Editing a minibinder against an NTF2-related export protein

The target was an NTF2-related export protein from Mucoromycotina fungi, or possibly one domain of it. The site spanned its N-terminal helices, a pair of loops and the neighboring strands.

Target sequence: MDVVIGIAEKSTEQFVQFFYGNYDKQRSALGNLYRDNSAILWNGNAFSGAQQYSEFLGRLPVSQHEIDVYDCQPIAATMNAQGTCGVLINVTGSVKYGDSPSKRTFSQTFILMPDETQAGNYYVQSDNFRFV

Starting binder, 93 residues: SPKVLEEVRKELGDEAADQVEDLIEFILYNRGGGGFGTKISEEEFFELIAKAFPPEKVALFKRLYELLKEDFPELSEQEKLIVLLKMVNFASQ

In silico complex, binder last:
């Protein structure tokens, strides 16, 4: 249990750095994180899968994310035969778009699930972003 | 039979050894797709183990890991740590 929690914390740190870093610098790289059946909400607007969401994100202005805090929890009920499980991640921060003077506070929740075809890899099963 | 599996069977039981063997076979015969891969070092992993287990269990896991490296050099470091995690999960029941 404690080892599983520690791994989830390390995975979350690396994921958050990867996700928001690439969101701001190379947003097209995020598409590989999603599957066709990934559930995505962006301010209440539903998207299905990587292609639809990537097209939407591409229409948004360039962004600068600032992460305030994040938490993670292993989802023990999703433990698989490989001994890995899903991870629930909550992120709070702010984002600035383009040359707008305003920063927008946001909350974002992810569910990462183990990739059943590659031990040690994860994909985004759920992504819920909201301005708060 | 690989020494690591014999030692797992001895220390953690038949079910543990069978599941560890199955996991190693799964890893060897499967290819990954896209996604996100976590990297954790051996040192970081054993720091977590040391926080969670008494010294005699930590020593067992270090011995099992060394046997795993000897018996399955074709597994990557991250793959070996996944296999070790399976052993740790059995020990923490």
């Amino acid at each position: 249990m404690d080892v599983v929690i520690g791994i989830a914390e390390k995975s979350t740190e690396q994921f958050v750095q990867f996700f928001y870093g690439n969101y701001d610098k190379q947003r097209s790289a995020l598409g590989n994180l999603y599957r066709d059946n990934s559930a995505i909400l962006w301010n209440g607007n539903a998207f299905s899968g990587a292609q639809q969401y990537s097209e939407f994100l591409g229409r948004l202005p360039v962004s600068q994310h600032e992460i305030d805090v994040y938490d993670c929890q292993p989802i023990a009920a999703t433990m698989n035969a490989q001994g890995t499980c899903g991870v629930l991640i909550n992120v709070t921060g702010s984002v600035k778009y383009g040359d707008s003077p305003s920063k927008r506070t946001f909350s974002q929740t992810f569910i990462l699930m183990p990739d059943e075809t590659q031990a040690g890899n994860y994909y985004v099963q759920s992504d819920n972003f909201r301005f708060v | 039979s690989p020494k690591v599996l014999e030692e797992v069977r001895k220390e953690l039981g038949d079910e543990a050894a069978d599941q560890v063997e199955d996991l190693i076979e799964f890893i060897l015969y499967n290819r990954g797709g896209g996604g996100f891969g976590t990297k954790i070092s051996e040192e970081e992993f054993f720091e977590l183990i040391a926080k969670a287990f008494p010294p005699e269990k930590v020593a067992l896991f270090k011995r099992l890991y060394e046997l795993l490296k000897e018996d399955f050099p074709e597994l990557s470091e991250q793959e070996k740590l996944i296999v070790l995690l399976k052993m740790v999960n059995f020990a923490s029941q």

All structures and binding outcomes here were computed, not measured. Each round edited the reference, meaning the best binder so far, which at first was the starting design.

Round 1 changed A to I at position 52 and K to Y at position 86. Following these edits, the binder was predicted to bind less tightly. A52 had grazed target D2 and V3, while K86 had hydrogen-bonded to the backbone of target A81. Losing that bond may have mattered, but the variant could not be placed reliably, and it was dropped.

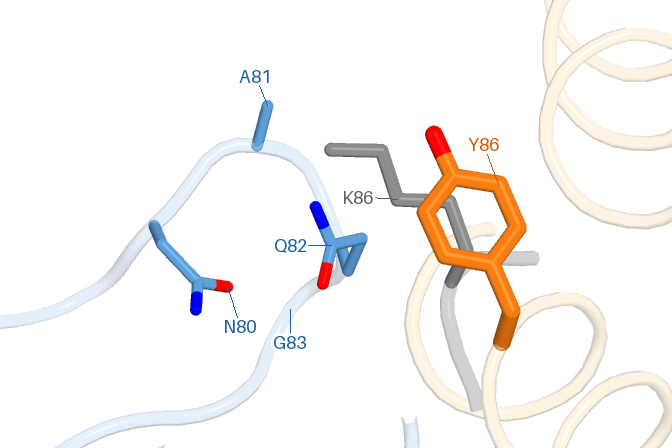
K to Y at position 86 near target A81 and Q82, with the old side chain gray, the new one orange and target residues blue. These views use one predicted model apiece and draw its polar contacts as dashes; the text follows the consensus of the predictions, so the two can differ.

Round 2 changed L to Q at position 23 and G to H at position 33. Once they were made, the modeled grip loosened. L23 had rested against target Q82, and G33 had brushed target Q118 and N121. No dependable complex emerged to show which edit was responsible, and neither was kept.

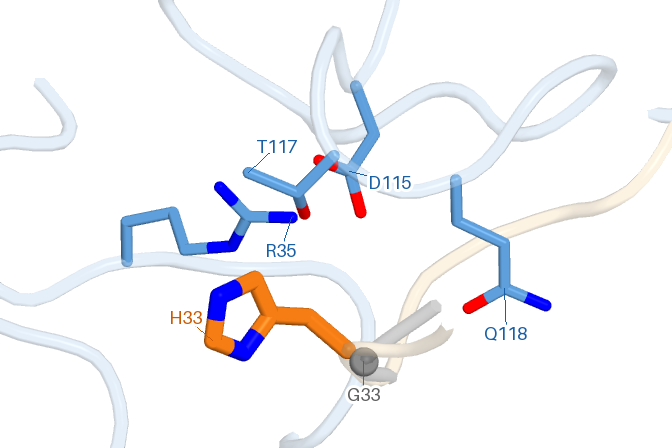
G to H at position 33, near target T117 and Q118.

Round 3 changed F to R at position 36 and F to L at position 45. The pair was predicted to be roughly affinity-neutral. R36 kept the backbone bond to target Y122 and the packing on F18, trading target Q14 and F15 for L33. Arginine's long hydrocarbon stem may have partly replaced the ring. L45 only skimmed target I7, where F45 had packed. The reference stood.

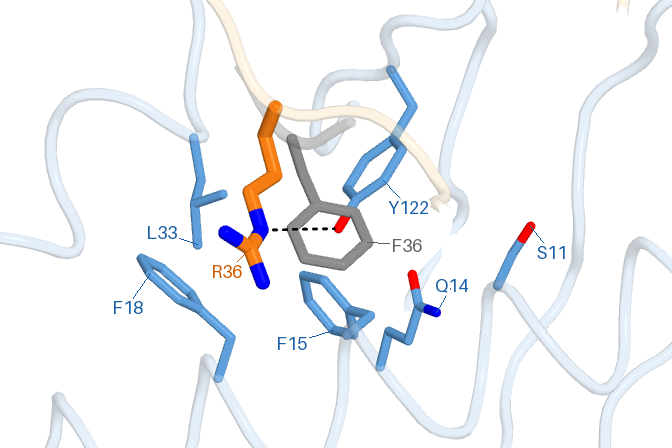
F to R at position 36, among target Q14, F15, F18, L33 and Y122.

Round 4 changed L to F at position 48 and L to D at position 85. Predicted engagement was greatly reduced. The leucines had covered target G6 and I7, respectively. The variant had no trustworthy placement, though a charge beside nonpolar I7 or a rigid ring against the helix could each have been costly. Both edits were discarded.

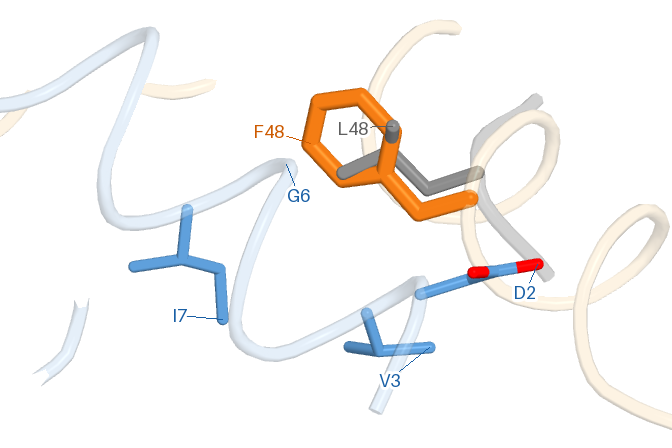
L to F at position 48, near target V3, G6 and I7.

Round 5 changed I to A at position 40 and A to H at position 52. Afterward, the binder was expected to bind far more weakly. I40 had made no lasting target contact, and A52 had only just reached target D2 and V3. These sparse contacts did not explain the loss, and the new arrangement was uncertain. The reference stayed.

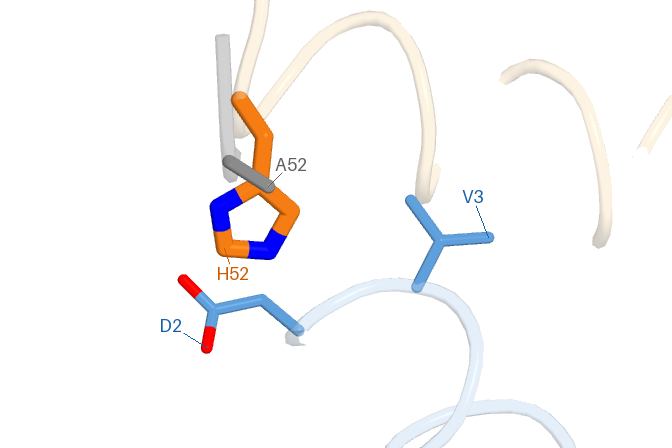
A to H at position 52, beside target D2 and V3.

Round 6 changed L to K at position 23 and L to M at position 48. Introduced into the reference, they produced essentially no net change in computed binding. K23 still lay against target Q82 and added a hydrogen bond to it, while flexible M48 extended the packing from target G6 to I7. Binder F26 and V88 lost packing, perhaps offsetting those gains. Neither edit was retained.

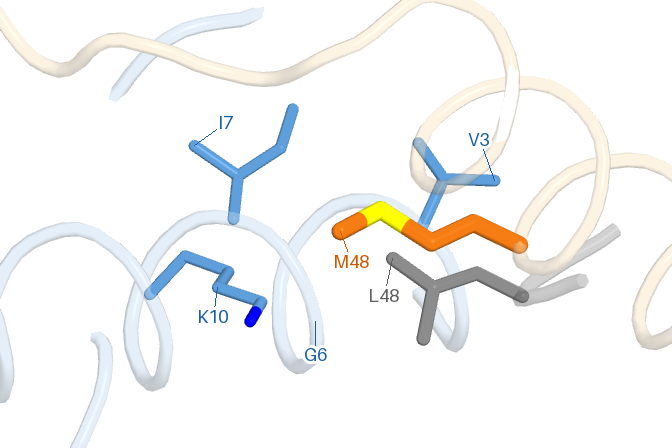
L to M at position 48, near target G6, I7 and K10.

Round 7 changed L to Q at position 23 and E to D at position 44. With these edits, predicted binding was less tight. L23 had contacted target Q82, and E44 had formed a salt bridge with target K10. Shorter aspartate might have struggled to reach the lysine, but no reliable structure confirmed this. The pair was set aside.

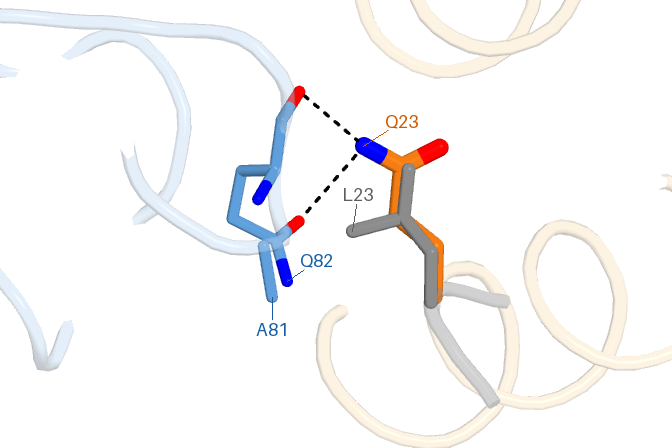
L to Q at position 23, beside target A81 and Q82.

Round 8 changed E to K at position 25 and F to M at position 45. Once edited, the binder was predicted to grip more tightly. Position 25 had no steady target contact before or after, and M45 packed against target I7 as F45 had. Pliable methionine may have fitted better, or the charge reversal may have helped indirectly, but the contacts did not settle it. Both edits entered the reference.

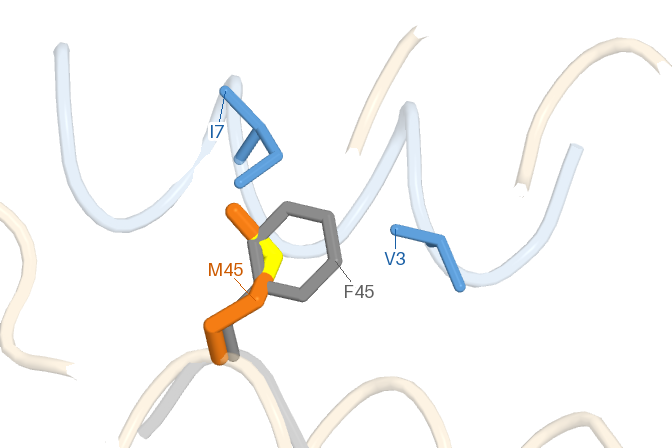
F to M at position 45, beside target V3 and I7.

Round 9 changed T to P at position 38 and K to Q at position 39. The pair was computed to be affinity-enhancing. P38 gave up threonine's hydrogen bond to target S11 and its packing on K10, settling against target S11 and Y122. Q39 preserved the backbone bond to target Q14. Proline restricts backbone motion and may have steadied this binder loop. Both edits were carried forward.

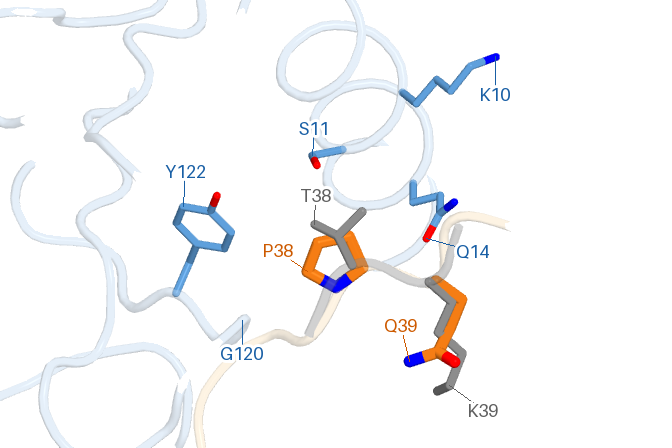
T to P at position 38 and K to Q at position 39, near target S11, Q14 and Y122.

Round 10 changed G to H at position 34 and I to L at position 49. Modeled engagement was comparable to the reference. H34 kept its backbone bond to target N121 and added packing on target N32, while L49 firmed up a glancing contact with target V3. Hydrogen bonds from binder G32 and N89 disappeared, possibly canceling the benefit. The reference was unchanged.

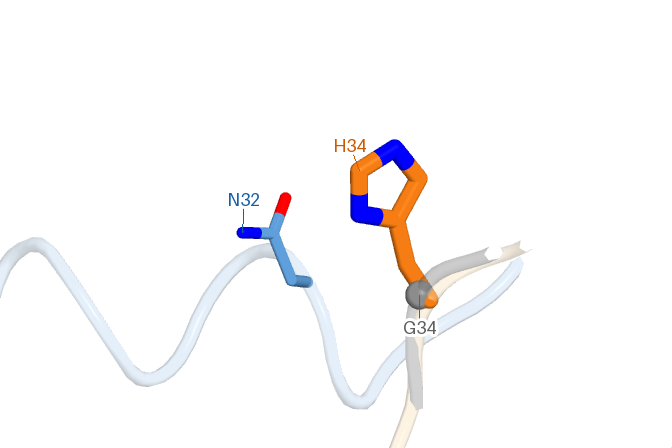
G to H at position 34, beside target N32.

Round 11 changed F to H at position 26 and G to S at position 37. Following them, the binder was predicted to bind more strongly. F26 had packed against target Q82, T117 and A119, whereas H26 hydrogen-bonded to target Q82 and the E116 backbone. S37 turned a faint contact with target N121 into a hydrogen bond. Polar side chains plausibly suited these polar loops, and the pair joined the reference.

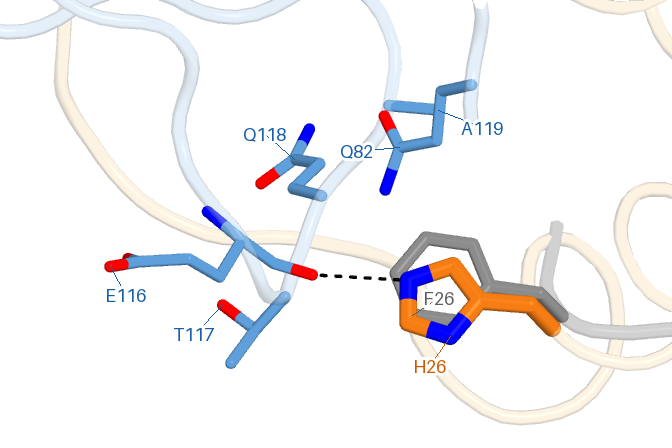
F to H at position 26, near target Q82, E116, T117 and A119.

Round 12 changed G to F at position 35 and N to V at position 89. Together they produced a gain in predicted binding. G35 had offered only a backbone bond to target N32. F35 instead nestled against target F18, A29, N32 and L33, its backbone bonding to target N121. V89 replaced a hydrogen bond to the target G83 backbone with packing. Covering a largely hydrophobic patch with a ring was a likely benefit, although neither edit was tested alone. Both were kept.

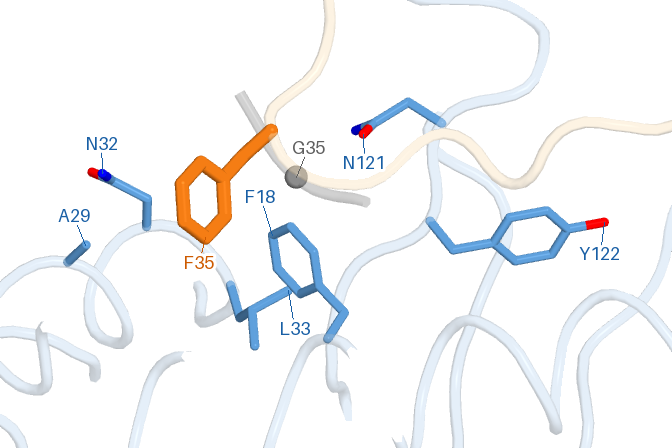
G to F at position 35, among target F18, A29, N32 and L33.

Round 13 changed G to E at position 34 and Q to N at position 39. The edited binder was expected to bind far less tightly. G34 had grazed target N121, E34 found no stable partner, and N39 retained the backbone bond to target Q14. Binder F35, however, lost its packing on target F18, A29 and L33, suggesting that the loop had shifted. The edits were rejected.

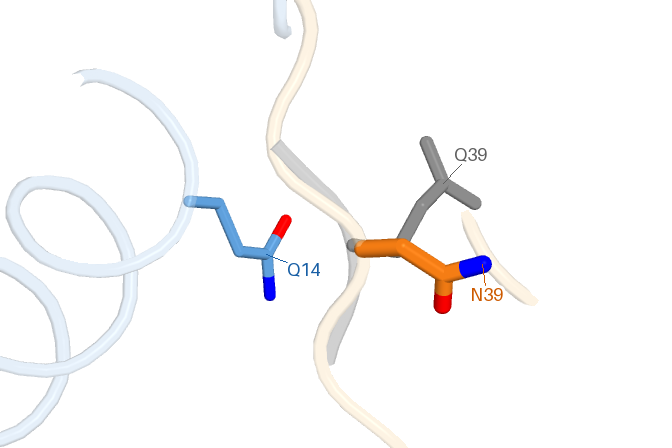
Q to N at position 39, beside target Q14.

Round 14 changed H to Y at position 26 and S to N at position 37. Once they were made, the computed grip was much looser. Y26 kept the bond to the target E116 backbone and leaned on target Q82, but lost histidine's hold on T117. N37 packed against target N121, which S37 by then only brushed. Binder I27 and N30 also lost contacts with that target loop, so the larger side chains may have pushed it away. The reference remained.

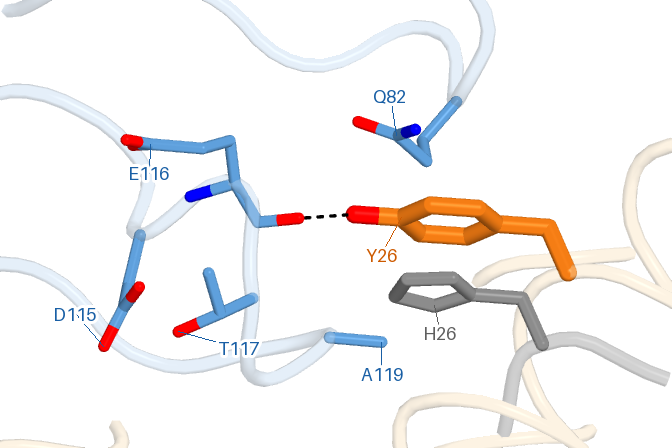
H to Y at position 26, near target Q82, E116 and T117.

Round 15 changed H to N at position 26 and K to I at position 86. The pair was predicted to be affinity-reducing. N26 lost the bonds to the target E116 and T117 backbone, perhaps through shorter reach. I86 still touched target Q82 but, lacking lysine's amino group, no longer bonded to the target A81 backbone. Neither edit went forward.

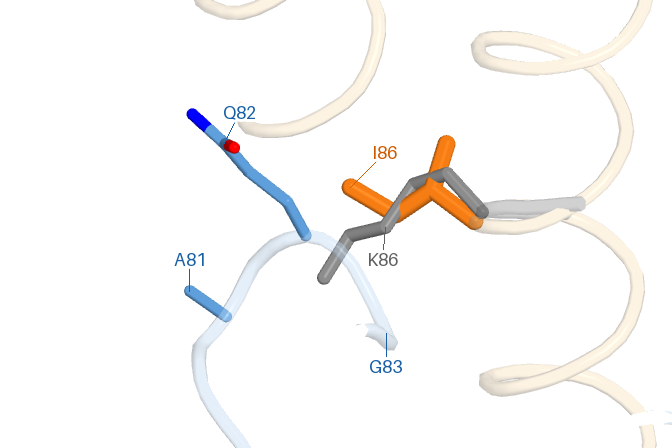
K to I at position 86, beside target A81, Q82 and G83.

Round 16 changed H to N at position 26 and M to F at position 45. Predicted engagement fell sharply. N26 had no persistent contact to replace histidine's bonds, and the restored F45 merely skimmed target I7, where methionine had packed. This was consistent with methionine helping in round 8, without isolating its effect. Both edits were dropped.

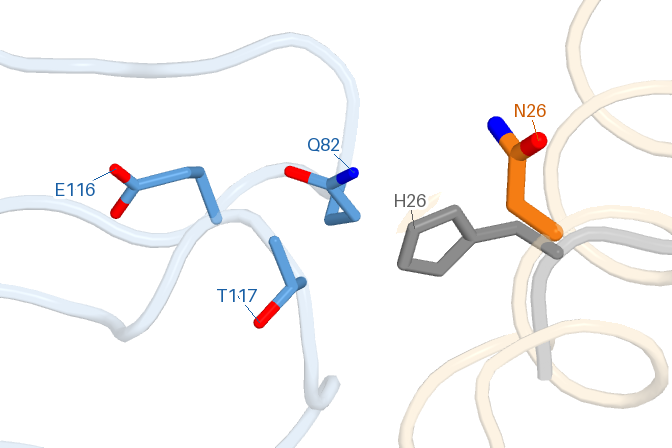
H to N at position 26, near target Q82, E116 and T117.

Round 17 changed G to A at position 32 and S to R at position 37. In the model, the binder then bound about as strongly as before. A32, like glycine, scarcely reached target Q118. R37 packed against target G120 and N121, which serine had only grazed, and bonded to the target A119 backbone. The added contacts brought no clear advantage, and the reference stood.

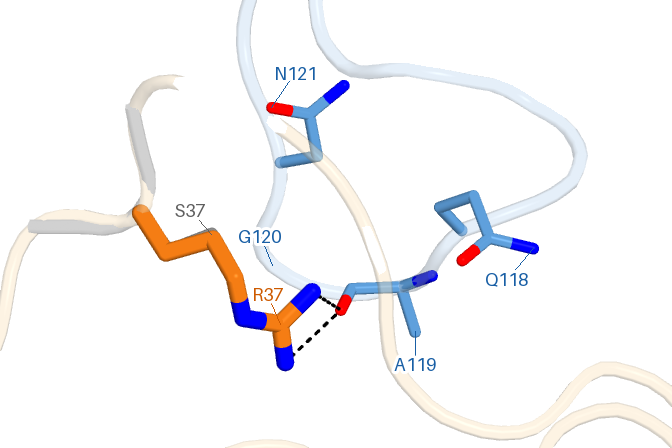
S to R at position 37, near target A119, G120 and N121.

Round 18 changed E to Y at position 44 and L to Y at position 48. Placed in the reference, they produced a loss in predicted binding. Y44 packed against target G6 and K10 and bonded to the G6 backbone, but gave up the K10 salt bridge. Y48 stayed on target V3 and G6 and bonded to target E9, but left I7. The new hydrogen bonds apparently did not repay the lost charge pairing and nonpolar contact. Neither edit was kept.

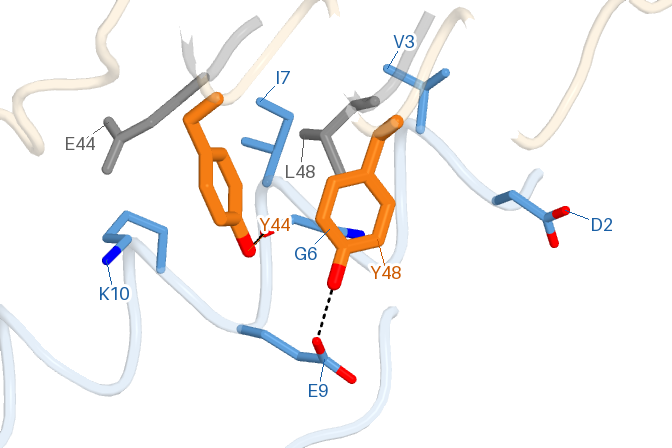
E to Y at position 44 and L to Y at position 48, near target G6, I7, E9 and K10.

Round 19 changed Q to G at position 39 and K to I at position 86. Following these edits, the binder was predicted to bind far less tightly. The Q39 backbone had bonded to target Q14, and K86 had engaged target A81 and Q82. The variant could not be positioned with confidence, but glycine may have slackened the loop while isoleucine removed a hydrogen bond donor. It was discarded.

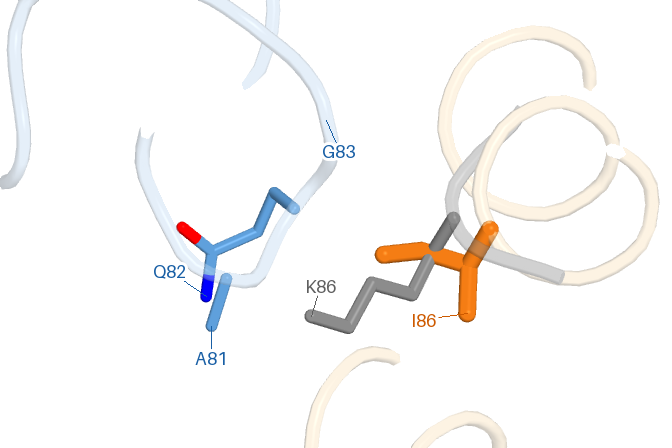
K to I at position 86, with target A81, Q82 and G83.

The best design was the reference from round 12, which combined the edits of rounds 8, 9, 11 and 12. It was predicted to bind far better than the start, with a confidently modeled interface.

Final binder: SPKVLEEVRKELGDEAADQVEDLIKHILYNRGGGFFSPQISEEEMFELIAKAFPPEKVALFKRLYELLKEDFPELSEQEKLIVLLKMVVFASQ

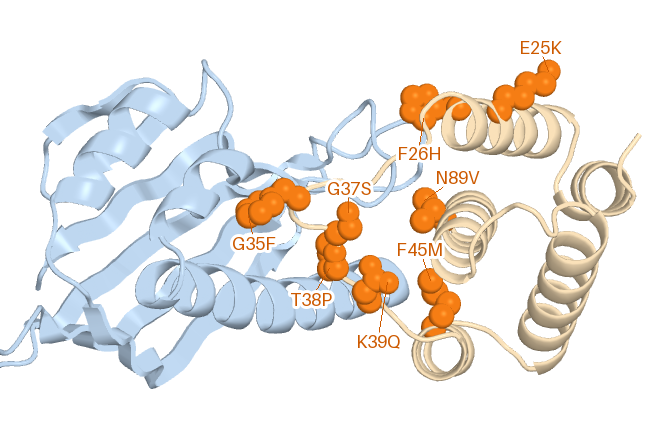
The final complex, with the target pale blue, the binder pale orange and side chains that differ from the start as orange spheres.

The predictions favored a binder loop with aromatic F35 and F36 over the hydrophobic patch around target F18 and L33, P38 against target S11 and Y122, and backbone bonds to target Q14, N121 and Y122. Along the target's first helix, they favored nonpolar, nonaromatic side chains at binder I40, M45, L48 and V88, with acidic E44 opposite target K10. At the target's loops, they favored hydrogen bond donors of suitable reach: binder H26 for the E116 and T117 backbone, and binder K86 for the A81 backbone. Binder L23, I27, I82 and V89 supplied the surrounding packing.

Because edits came in pairs, the cautions were less certain for any single position. The predictions disfavored variants with tyrosine or asparagine at binder position 26, glutamine at 23, aromatic rings at 48, larger residues at 52, or acids at 34 or 85, as well as those that shortened Q39 or replaced E44 or K86. Extra contacts alone were not enough, particularly when existing ones were lost elsewhere.